Side-chain swaps in a nanobody against a YdhG-like protein

A surface that mixes aromatic rings, exposed backbone and arginines poses three chemical problems at once. The rings favor nonpolar partners, the backbone needs precisely placed hydrogen bonds, and the arginines make charge matter. The YdhG-like domain-containing protein from Actinomycetota offers such a site, and the binder here is a 112-residue nanobody. All structures and outcomes are predictions, with no affinity experiment behind them.

Target sequence: MARDEVDAYLAAVPEPQRGTLMIVRARILDVLHDPEDSLTGRQPEECITYGIPTVKVEGRSIAGYAAYTRHCSYFPMSGAVLGKLEAELVGYITSRGTLRFAVDAPLSAELVRQLVRARQQDVLARGR

Starting nanobody: EVQLVESGGGLVQAGGSLRLSCVASGITIEESLIAWYRQPPGNERDWVATINLNGTYYADSVKGRFTVSRDNAKNTLYLQMNSLEPEDTATYYCWDFDYLIWGQGTLVTVSS

Predicted structure:
Amino acid sequence: MARDEVDAYLAAVPEPQRGTLMIVRARILDVLHDPEDSLTGRQPEECITYGIPTVKVEGRSIAGYAAYTRHCSYFPMSGAVLGKLEAELVGYITSRGTLRFAVDAPLSAELVRQLVRARQQDVLARGR
Amino acid sequence: EVQLVESGGGLVQAGGSLRLSCVASGITIEESLIAWYRQPPGNERDWVATINLNGTYYADSVKGRFTVSRDNAKNTLYLQMNSLEPEDTATYYCWDFDYLIWGQGTLVTVSS
Repeated sequence: MARDEVDAYLAAVPEPQRGTLMIVRARILDVLHDPEDSLTGRQPEECITYGIPTVKVEGRSIAGYAAYTRHCSYFPMSGAVLGKLEAELVGYITSRGTLRFAVDAPLSAELVRQLVRARQQDVLARGR
Repeated sequence: EVQLVESGGGLVQAGGSLRLSCVASGITIEESLIAWYRQPPGNERDWVATINLNGTYYADSVKGRFTVSRDNAKNTLYLQMNSLEPEDTATYYCWDFDYLIWGQGTLVTVSS
């Protein structure tokens, strides 16, 4: 099913990106399962969307991630998220739609919490 | 500055084929998430296909008929469209997820 496709994606990713992305995946889900951090209380679902692993809540994309040859990417799923975290993102390569990180240096649990919470707030504010 | 330029659209009869190109500048396509989308007349833009490190991905409506590929040396993304149907009529776009940039689009018209 949809989670099996995410597992298949990760199985095809070379190390060290695979291990790094598995940590980031778990951290995204931890935020969405934590009652303090899940702003909707709804269960997250994993799927492949637009060719990348994506975590959704009630059909809306909350976060995506992907491996590349020389980096990994976190996709906040909104152009409004990264600008709210400029201080926290010092030292990372960012653009409007993505946050890049080293193939062997997963995003910290606290940064993932901030990213996932900011996207959830964005979804609630816009109704999408 | 990031730019995406699509080409290769045109008029084709049902059952025919076209190959679209998307030339990128200001980014390296193998380091970004870039996908093909299409916008049928009067409709929203729909995702069509993505190629990444692990393989190719397609919308159900085009599986088996469309093939996405890339030429990293030319920084170009391709969409080979076979067995075209009138329902494939749309403006075709590249979208870059990293910079949130659309190309200008290329029109594909499939006549019956």

Residues are numbered sequentially along each chain, without an antibody numbering scheme. Every swap is in the nanobody, and each candidate is compared with the parent sequence, meaning the best design so far.

The first candidate is p.Thr56Pro, in CDR2, where the threonine has no lasting contact with the target. The swap is expected to enhance affinity, and it enters the parent sequence. Proline makes no lasting contact either, so contacts do not explain the gain. Its ring restricts the backbone and may steady the loop.

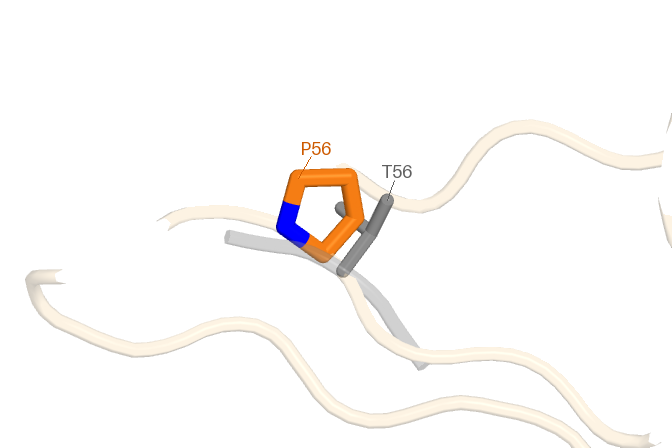
The p.Thr56Pro site, with the old side chain gray and the new one orange; target residues, blue in these close-ups, are too distant to appear. Throughout, dashed lines are the polar contacts of just the one model drawn; only those that persist from model to model count as bonds in the text.

In CDR1, p.Ser32Asn replaces a serine that only grazes the target's Tyr68 and Arg100. Predicted affinity stays about level, so serine remains. Asparagine does form a hydrogen bond to that arginine, but such a bond may do little more than replace one with water.

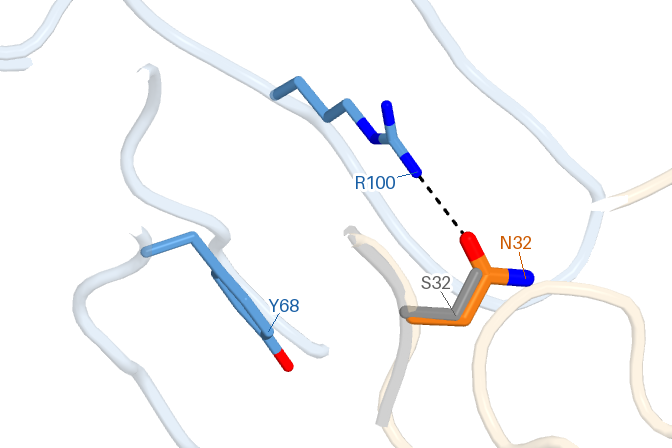
The p.Ser32Asn swap with target Tyr68 and Arg100.

The same lightly engaged serine becomes lysine in p.Ser32Lys. This is expected to reduce affinity sharply. The model finds no reliable binding arrangement, so there are no new contacts to interpret. A long, positive side chain may be repelled by the target's Arg100 or may simply lack room.

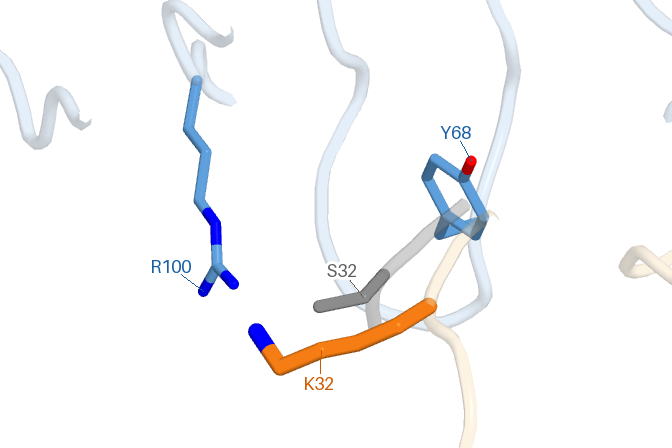
The p.Ser32Lys swap with target Tyr68 and Arg100.

The pair p.Ser32Tyr + p.Leu33Ala changes that serine and its neighbor, a leucine that rests against target Ile52 and Phe75 and shares a backbone hydrogen bond with Tyr68. A large reduction in affinity is expected.

The new tyrosine lies against target Arg100 and hydrogen-bonds to it, while alanine keeps the backbone bond and Phe75 but loses Ile52. The nanobody's Glu31 gains contacts with target Thr69 and Arg70 and gives up its salt bridge to Arg100. Thinner nonpolar packing and a disturbed charge pair are plausible costs, though neither swap can be blamed alone.

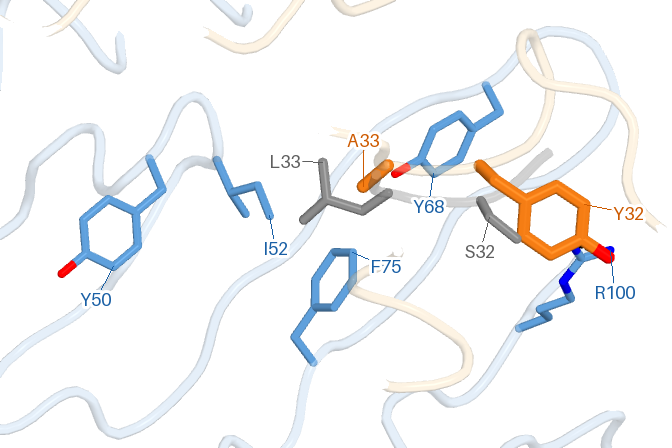
The p.Ser32Tyr + p.Leu33Ala swaps with target Tyr50, Ile52, Tyr68, Phe75 and Arg100.

Next comes p.Thr50Arg in CDR2, where the nanobody's threonine hydrogen-bonds to the backbone of target Tyr50. The candidate is expected to reduce affinity greatly, and no dependable complex emerges. Arginine is far longer than threonine and probably cannot reproduce its close approach to the backbone.

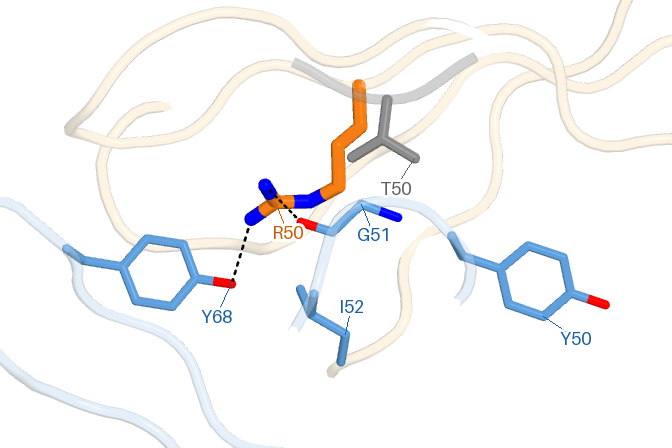
The p.Thr50Arg swap with target Tyr50, Gly51, Ile52 and Tyr68.

In CDR3, p.Leu100Tyr replaces a leucine that lies against target Arg96 and Gly97. No appreciable change in affinity is expected, and the parent sequence stands. Tyrosine keeps both contacts, reaches Ser78 and Gly79, and hydrogen-bonds to the Ser78 backbone. The position evidently has room, but the cost of seating a larger, partly polar group may cancel the added contacts.

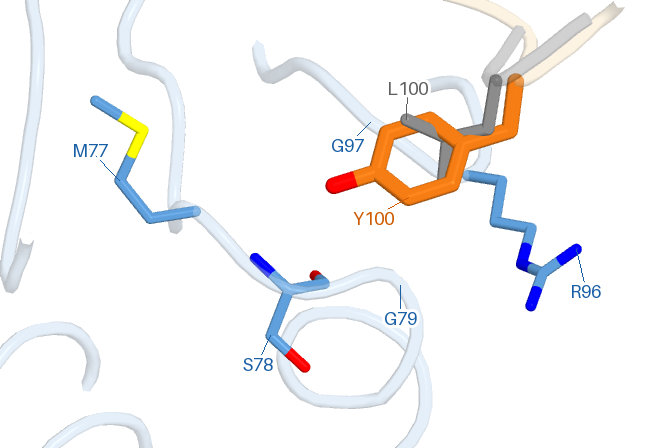
The p.Leu100Tyr swap with target Ser78, Gly79, Arg96 and Gly97.

With p.Leu100Asp, the leucine beside target Arg96 and Gly97 gives way to an acid. Expected affinity falls steeply. Aspartate still touches Arg96 but forms no salt bridge and loses Gly97. It probably pays to shed water while covering less surface, which shows that a nearby arginine does not guarantee a useful charge pair.

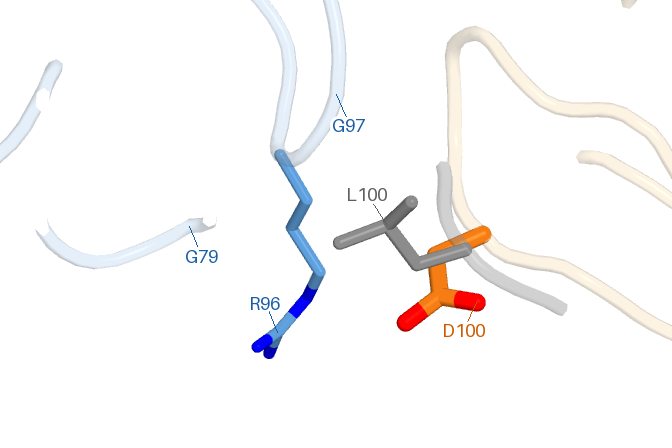
The p.Leu100Asp swap with target Gly79, Arg96 and Gly97.

The candidate p.Glu31Tyr + p.Leu33Phe alters two CDR1 residues. In the parent sequence, Glu31 forms salt bridges with target Arg70 and Arg100, touches His71, and makes backbone hydrogen bonds with His71 and Arg100. Leu33 contacts target Ile52, Phe75 and Tyr68. Together the swaps are expected to reduce affinity substantially.

Tyrosine still touches His71 and keeps the backbone bond to Arg100, but both salt bridges vanish. Phenylalanine adds target Tyr50 while losing the Tyr68 bond, and the nanobody's Phe97 parts from Phe75. Lost charge pairing and crowding could both contribute.

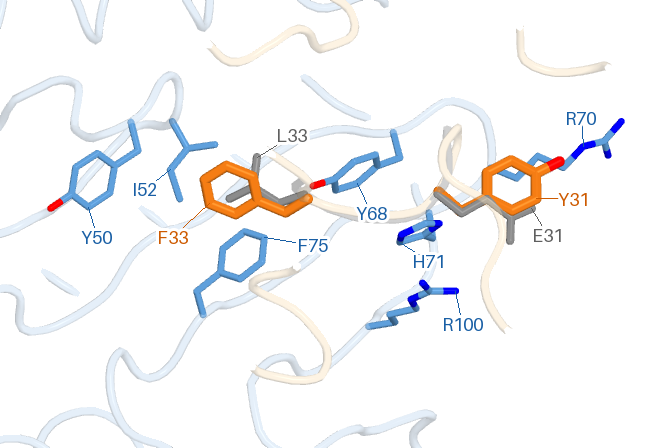
The p.Glu31Tyr + p.Leu33Phe swaps with target Tyr50, Ile52, Tyr68, Arg70, His71, Phe75 and Arg100.

In p.Thr50Phe, an aromatic ring replaces the threonine bonded to the backbone of target Tyr50. Here the prediction is for much lower affinity, and the model cannot place the nanobody with confidence. Arginine and phenylalanine differ greatly, yet both are bulky and lack threonine's hydroxyl, suggesting that this position needs a small hydrogen-bond donor.

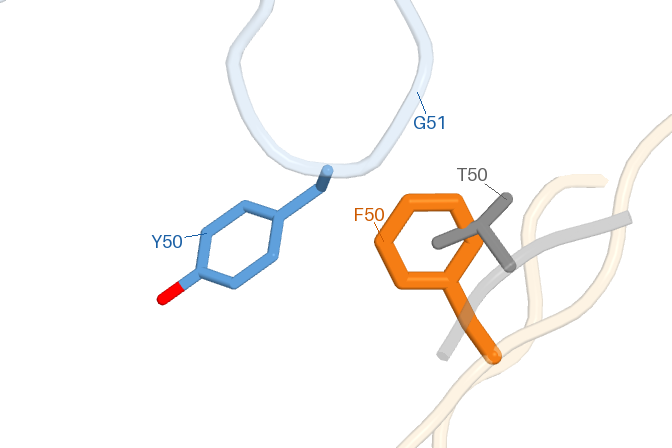
The p.Thr50Phe swap with target Tyr50 and Gly51.

The CDR3 pair p.Tyr99Asn + p.Leu100Met replaces a tyrosine resting on target Ser95 and the leucine against Arg96 and Gly97. This combination is expected to enhance affinity, and both swaps join Pro56 in the parent sequence.

Asparagine only brushes Ser95 and Arg96, while methionine keeps leucine's contacts and adds Gly79. A flexible, nonpolar chain may follow this glycine-rich surface well. However, tyrosine at position 100 also reached Gly79 without benefit, and removing the ring at 99 could matter, so the credit belongs to the pair.

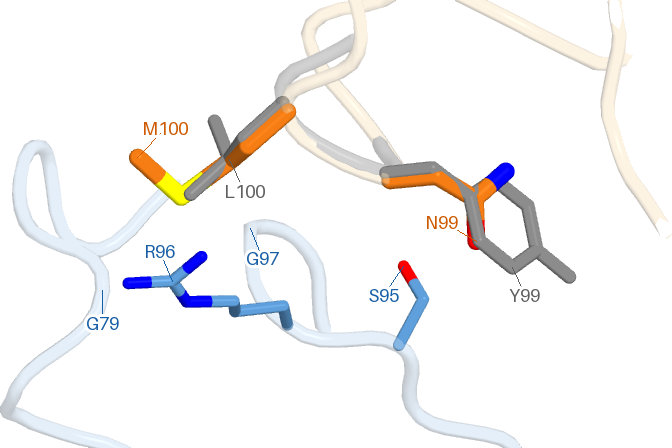
The p.Tyr99Asn + p.Leu100Met swaps with target Gly79, Ser95, Arg96 and Gly97.

On this updated parent, p.Ser32Asn again replaces the serine that skims target Tyr68 and Arg100. It is expected to leave affinity essentially unchanged and is not kept. The hydrogen bond to the arginine reappears, so in two backgrounds this extra bond seems to add little.

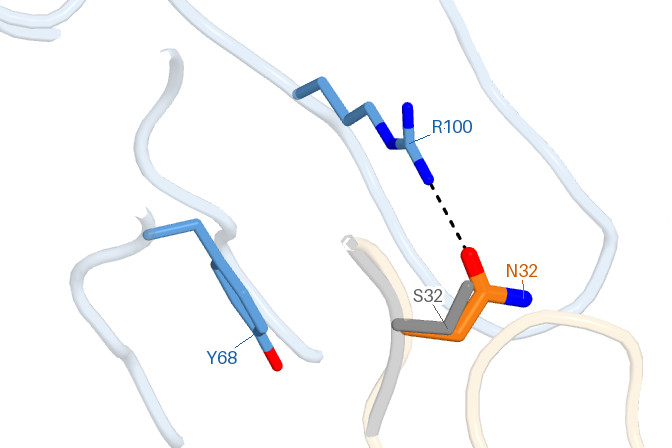
The p.Ser32Asn swap in the updated parent, with target Tyr68 and Arg100.

A nonpolar option, p.Ser32Val, also replaces the serine near target Tyr68 and Arg100. Expected affinity is much the same, and serine stays. Valine makes equally faint contact. Elsewhere, the nanobody's Thr50 gains packing against target Tyr50, and its Asn54 loses Ala12. Position 32 appears to accept compact, uncharged residues without much preference.

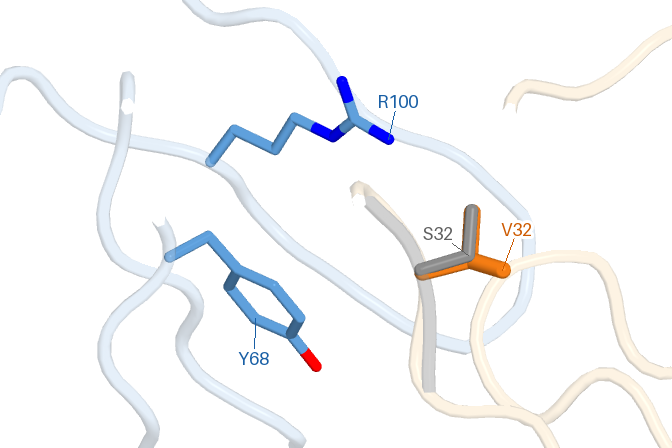
The p.Ser32Val swap with target Tyr68 and Arg100.

In CDR2, p.Leu53Ile changes a leucine nestled against target Pro14, Ala67 and Tyr68. The swap is expected to be neutral for affinity, and leucine is retained. Isoleucine meets the same three residues, so this patch probably cares little where a nonpolar side chain of this size branches.

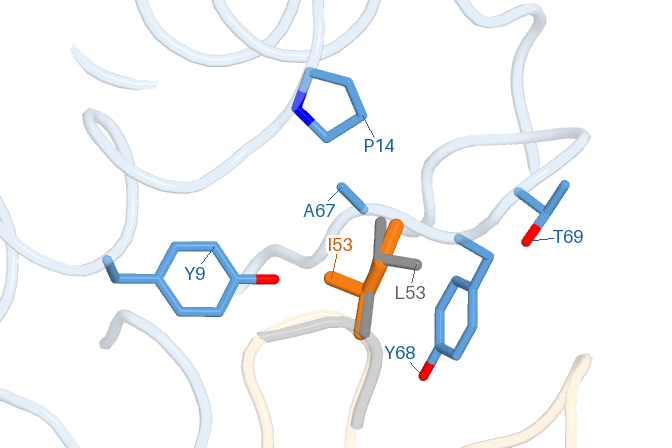
The p.Leu53Ile swap with target Tyr9, Pro14, Ala67, Tyr68 and Thr69.

The candidate p.Thr50Phe + p.Asn54Val changes two CDR2 residues. Thr50 bonds to the backbone of target Tyr50, while Asn54 bonds to the backbone of Tyr9 and lies against Tyr9 and Ala12. The pair is expected to reduce affinity by a wide margin.

Phenylalanine settles against target Tyr50 and Gly51, valine keeps the Tyr9 and Ala12 packing, and the nanobody's Met100 gains Ser78, but both hydrogen bonds are gone. Phenylalanine was already damaging alone, making it the likelier cause and leaving valine's effect unclear.

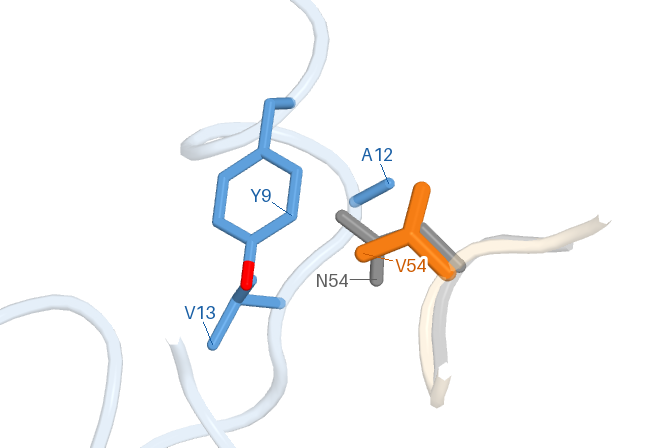
The p.Asn54Val swap of this pair, with target Tyr9, Ala12 and Val13.

Back in CDR1, p.Glu30Asp shortens a glutamate that scarcely reaches target Tyr68. Affinity is expected to hold steady, and the swap is not carried forward. Aspartate has the same charge and the same marginal contact, so the target probably senses little difference.

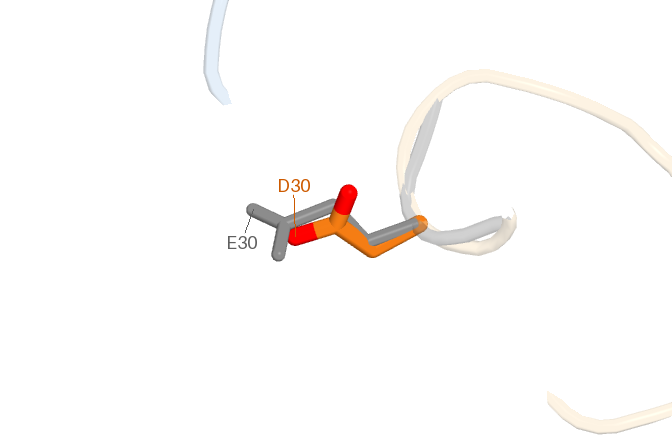
The p.Glu30Asp site, with no target residue near enough to be drawn.

On its own, p.Asn54Val replaces the asparagine that touches target Tyr9 and Ala12 and bonds to the Tyr9 backbone. The swap is expected to enhance affinity and becomes part of the parent sequence.

Valine loses the hydrogen bond but keeps both packing contacts, and the nanobody's Thr50 now touches target Gly51. An aromatic ring and a methyl group on a helix plausibly suit valine better than an amide that must shed water. This result also points to phenylalanine as the liability in the earlier pair.

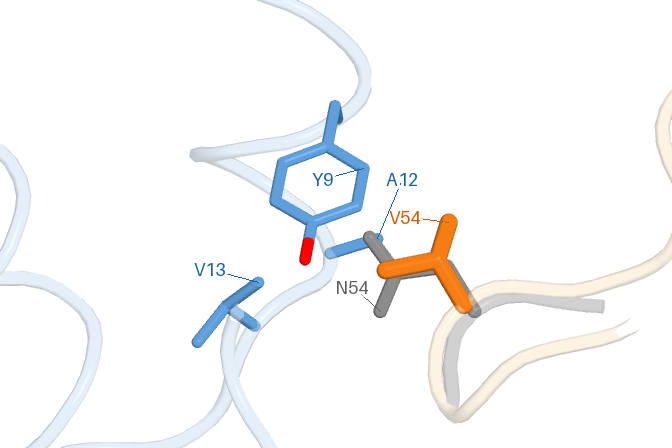
The single p.Asn54Val swap with target Tyr9, Ala12 and Val13.

The best design overall is p.Asn54Val + p.Thr56Pro + p.Tyr99Asn + p.Leu100Met. It is expected to enhance affinity greatly over the starting nanobody, and its interface is modelled with confidence.

Final nanobody: EVQLVESGGGLVQAGGSLRLSCVASGITIEESLIAWYRQPPGNERDWVATINLVGPYYADSVKGRFTVSRDNAKNTLYLQMNSLEPEDTATYYCWDFDNMIWGQGTLVTVSS

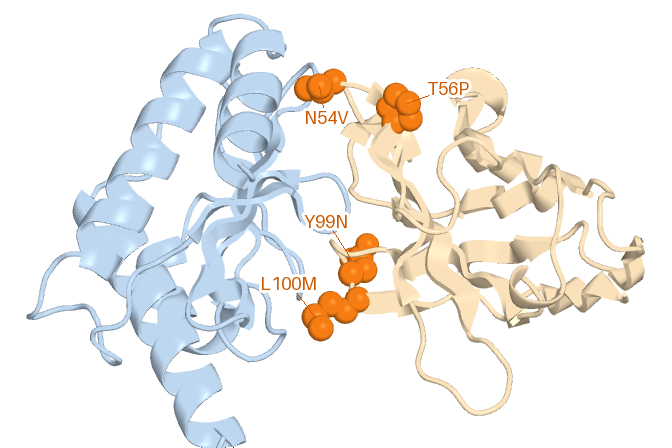
The final complex, with the target pale blue, the nanobody pale orange and the side chains that differ from the start as orange spheres.

For this target, the predictions favor nonpolar coverage around a few well-placed polar anchors. The nanobody's Leu33 and Phe97 cover target Phe75, with Leu33 also reaching Ile52. Its Tyr37, Trp47 and Phe97 meet target Tyr50, and its Tyr57 meets Ile48 and Gly51. Leucine or isoleucine at 53 suits the target's Pro14, Ala67 and Tyr68, and valine at 54 suits Tyr9 and Ala12. Methionine at 100, paired with asparagine at 99, is favored over the target's Gly79, Arg96 and Gly97, as is proline at 56, away from direct contact.

The polar anchors are the nanobody's Thr50 and Asn52, bonded to the backbone of target Tyr50 and Gly51, and its Glu31 and Asp98, which pair with target Arg100. Of these, only Thr50 is swapped in isolation, so the case for the others rests mainly on modelled contacts. The predictions argue against bulky residues at nanobody position 50, lysine at 32, aspartate at 100, and either tested double swap across positions 31 to 33. They favor a side chain that matches the size and polarity of its patch over one that merely adds contacts.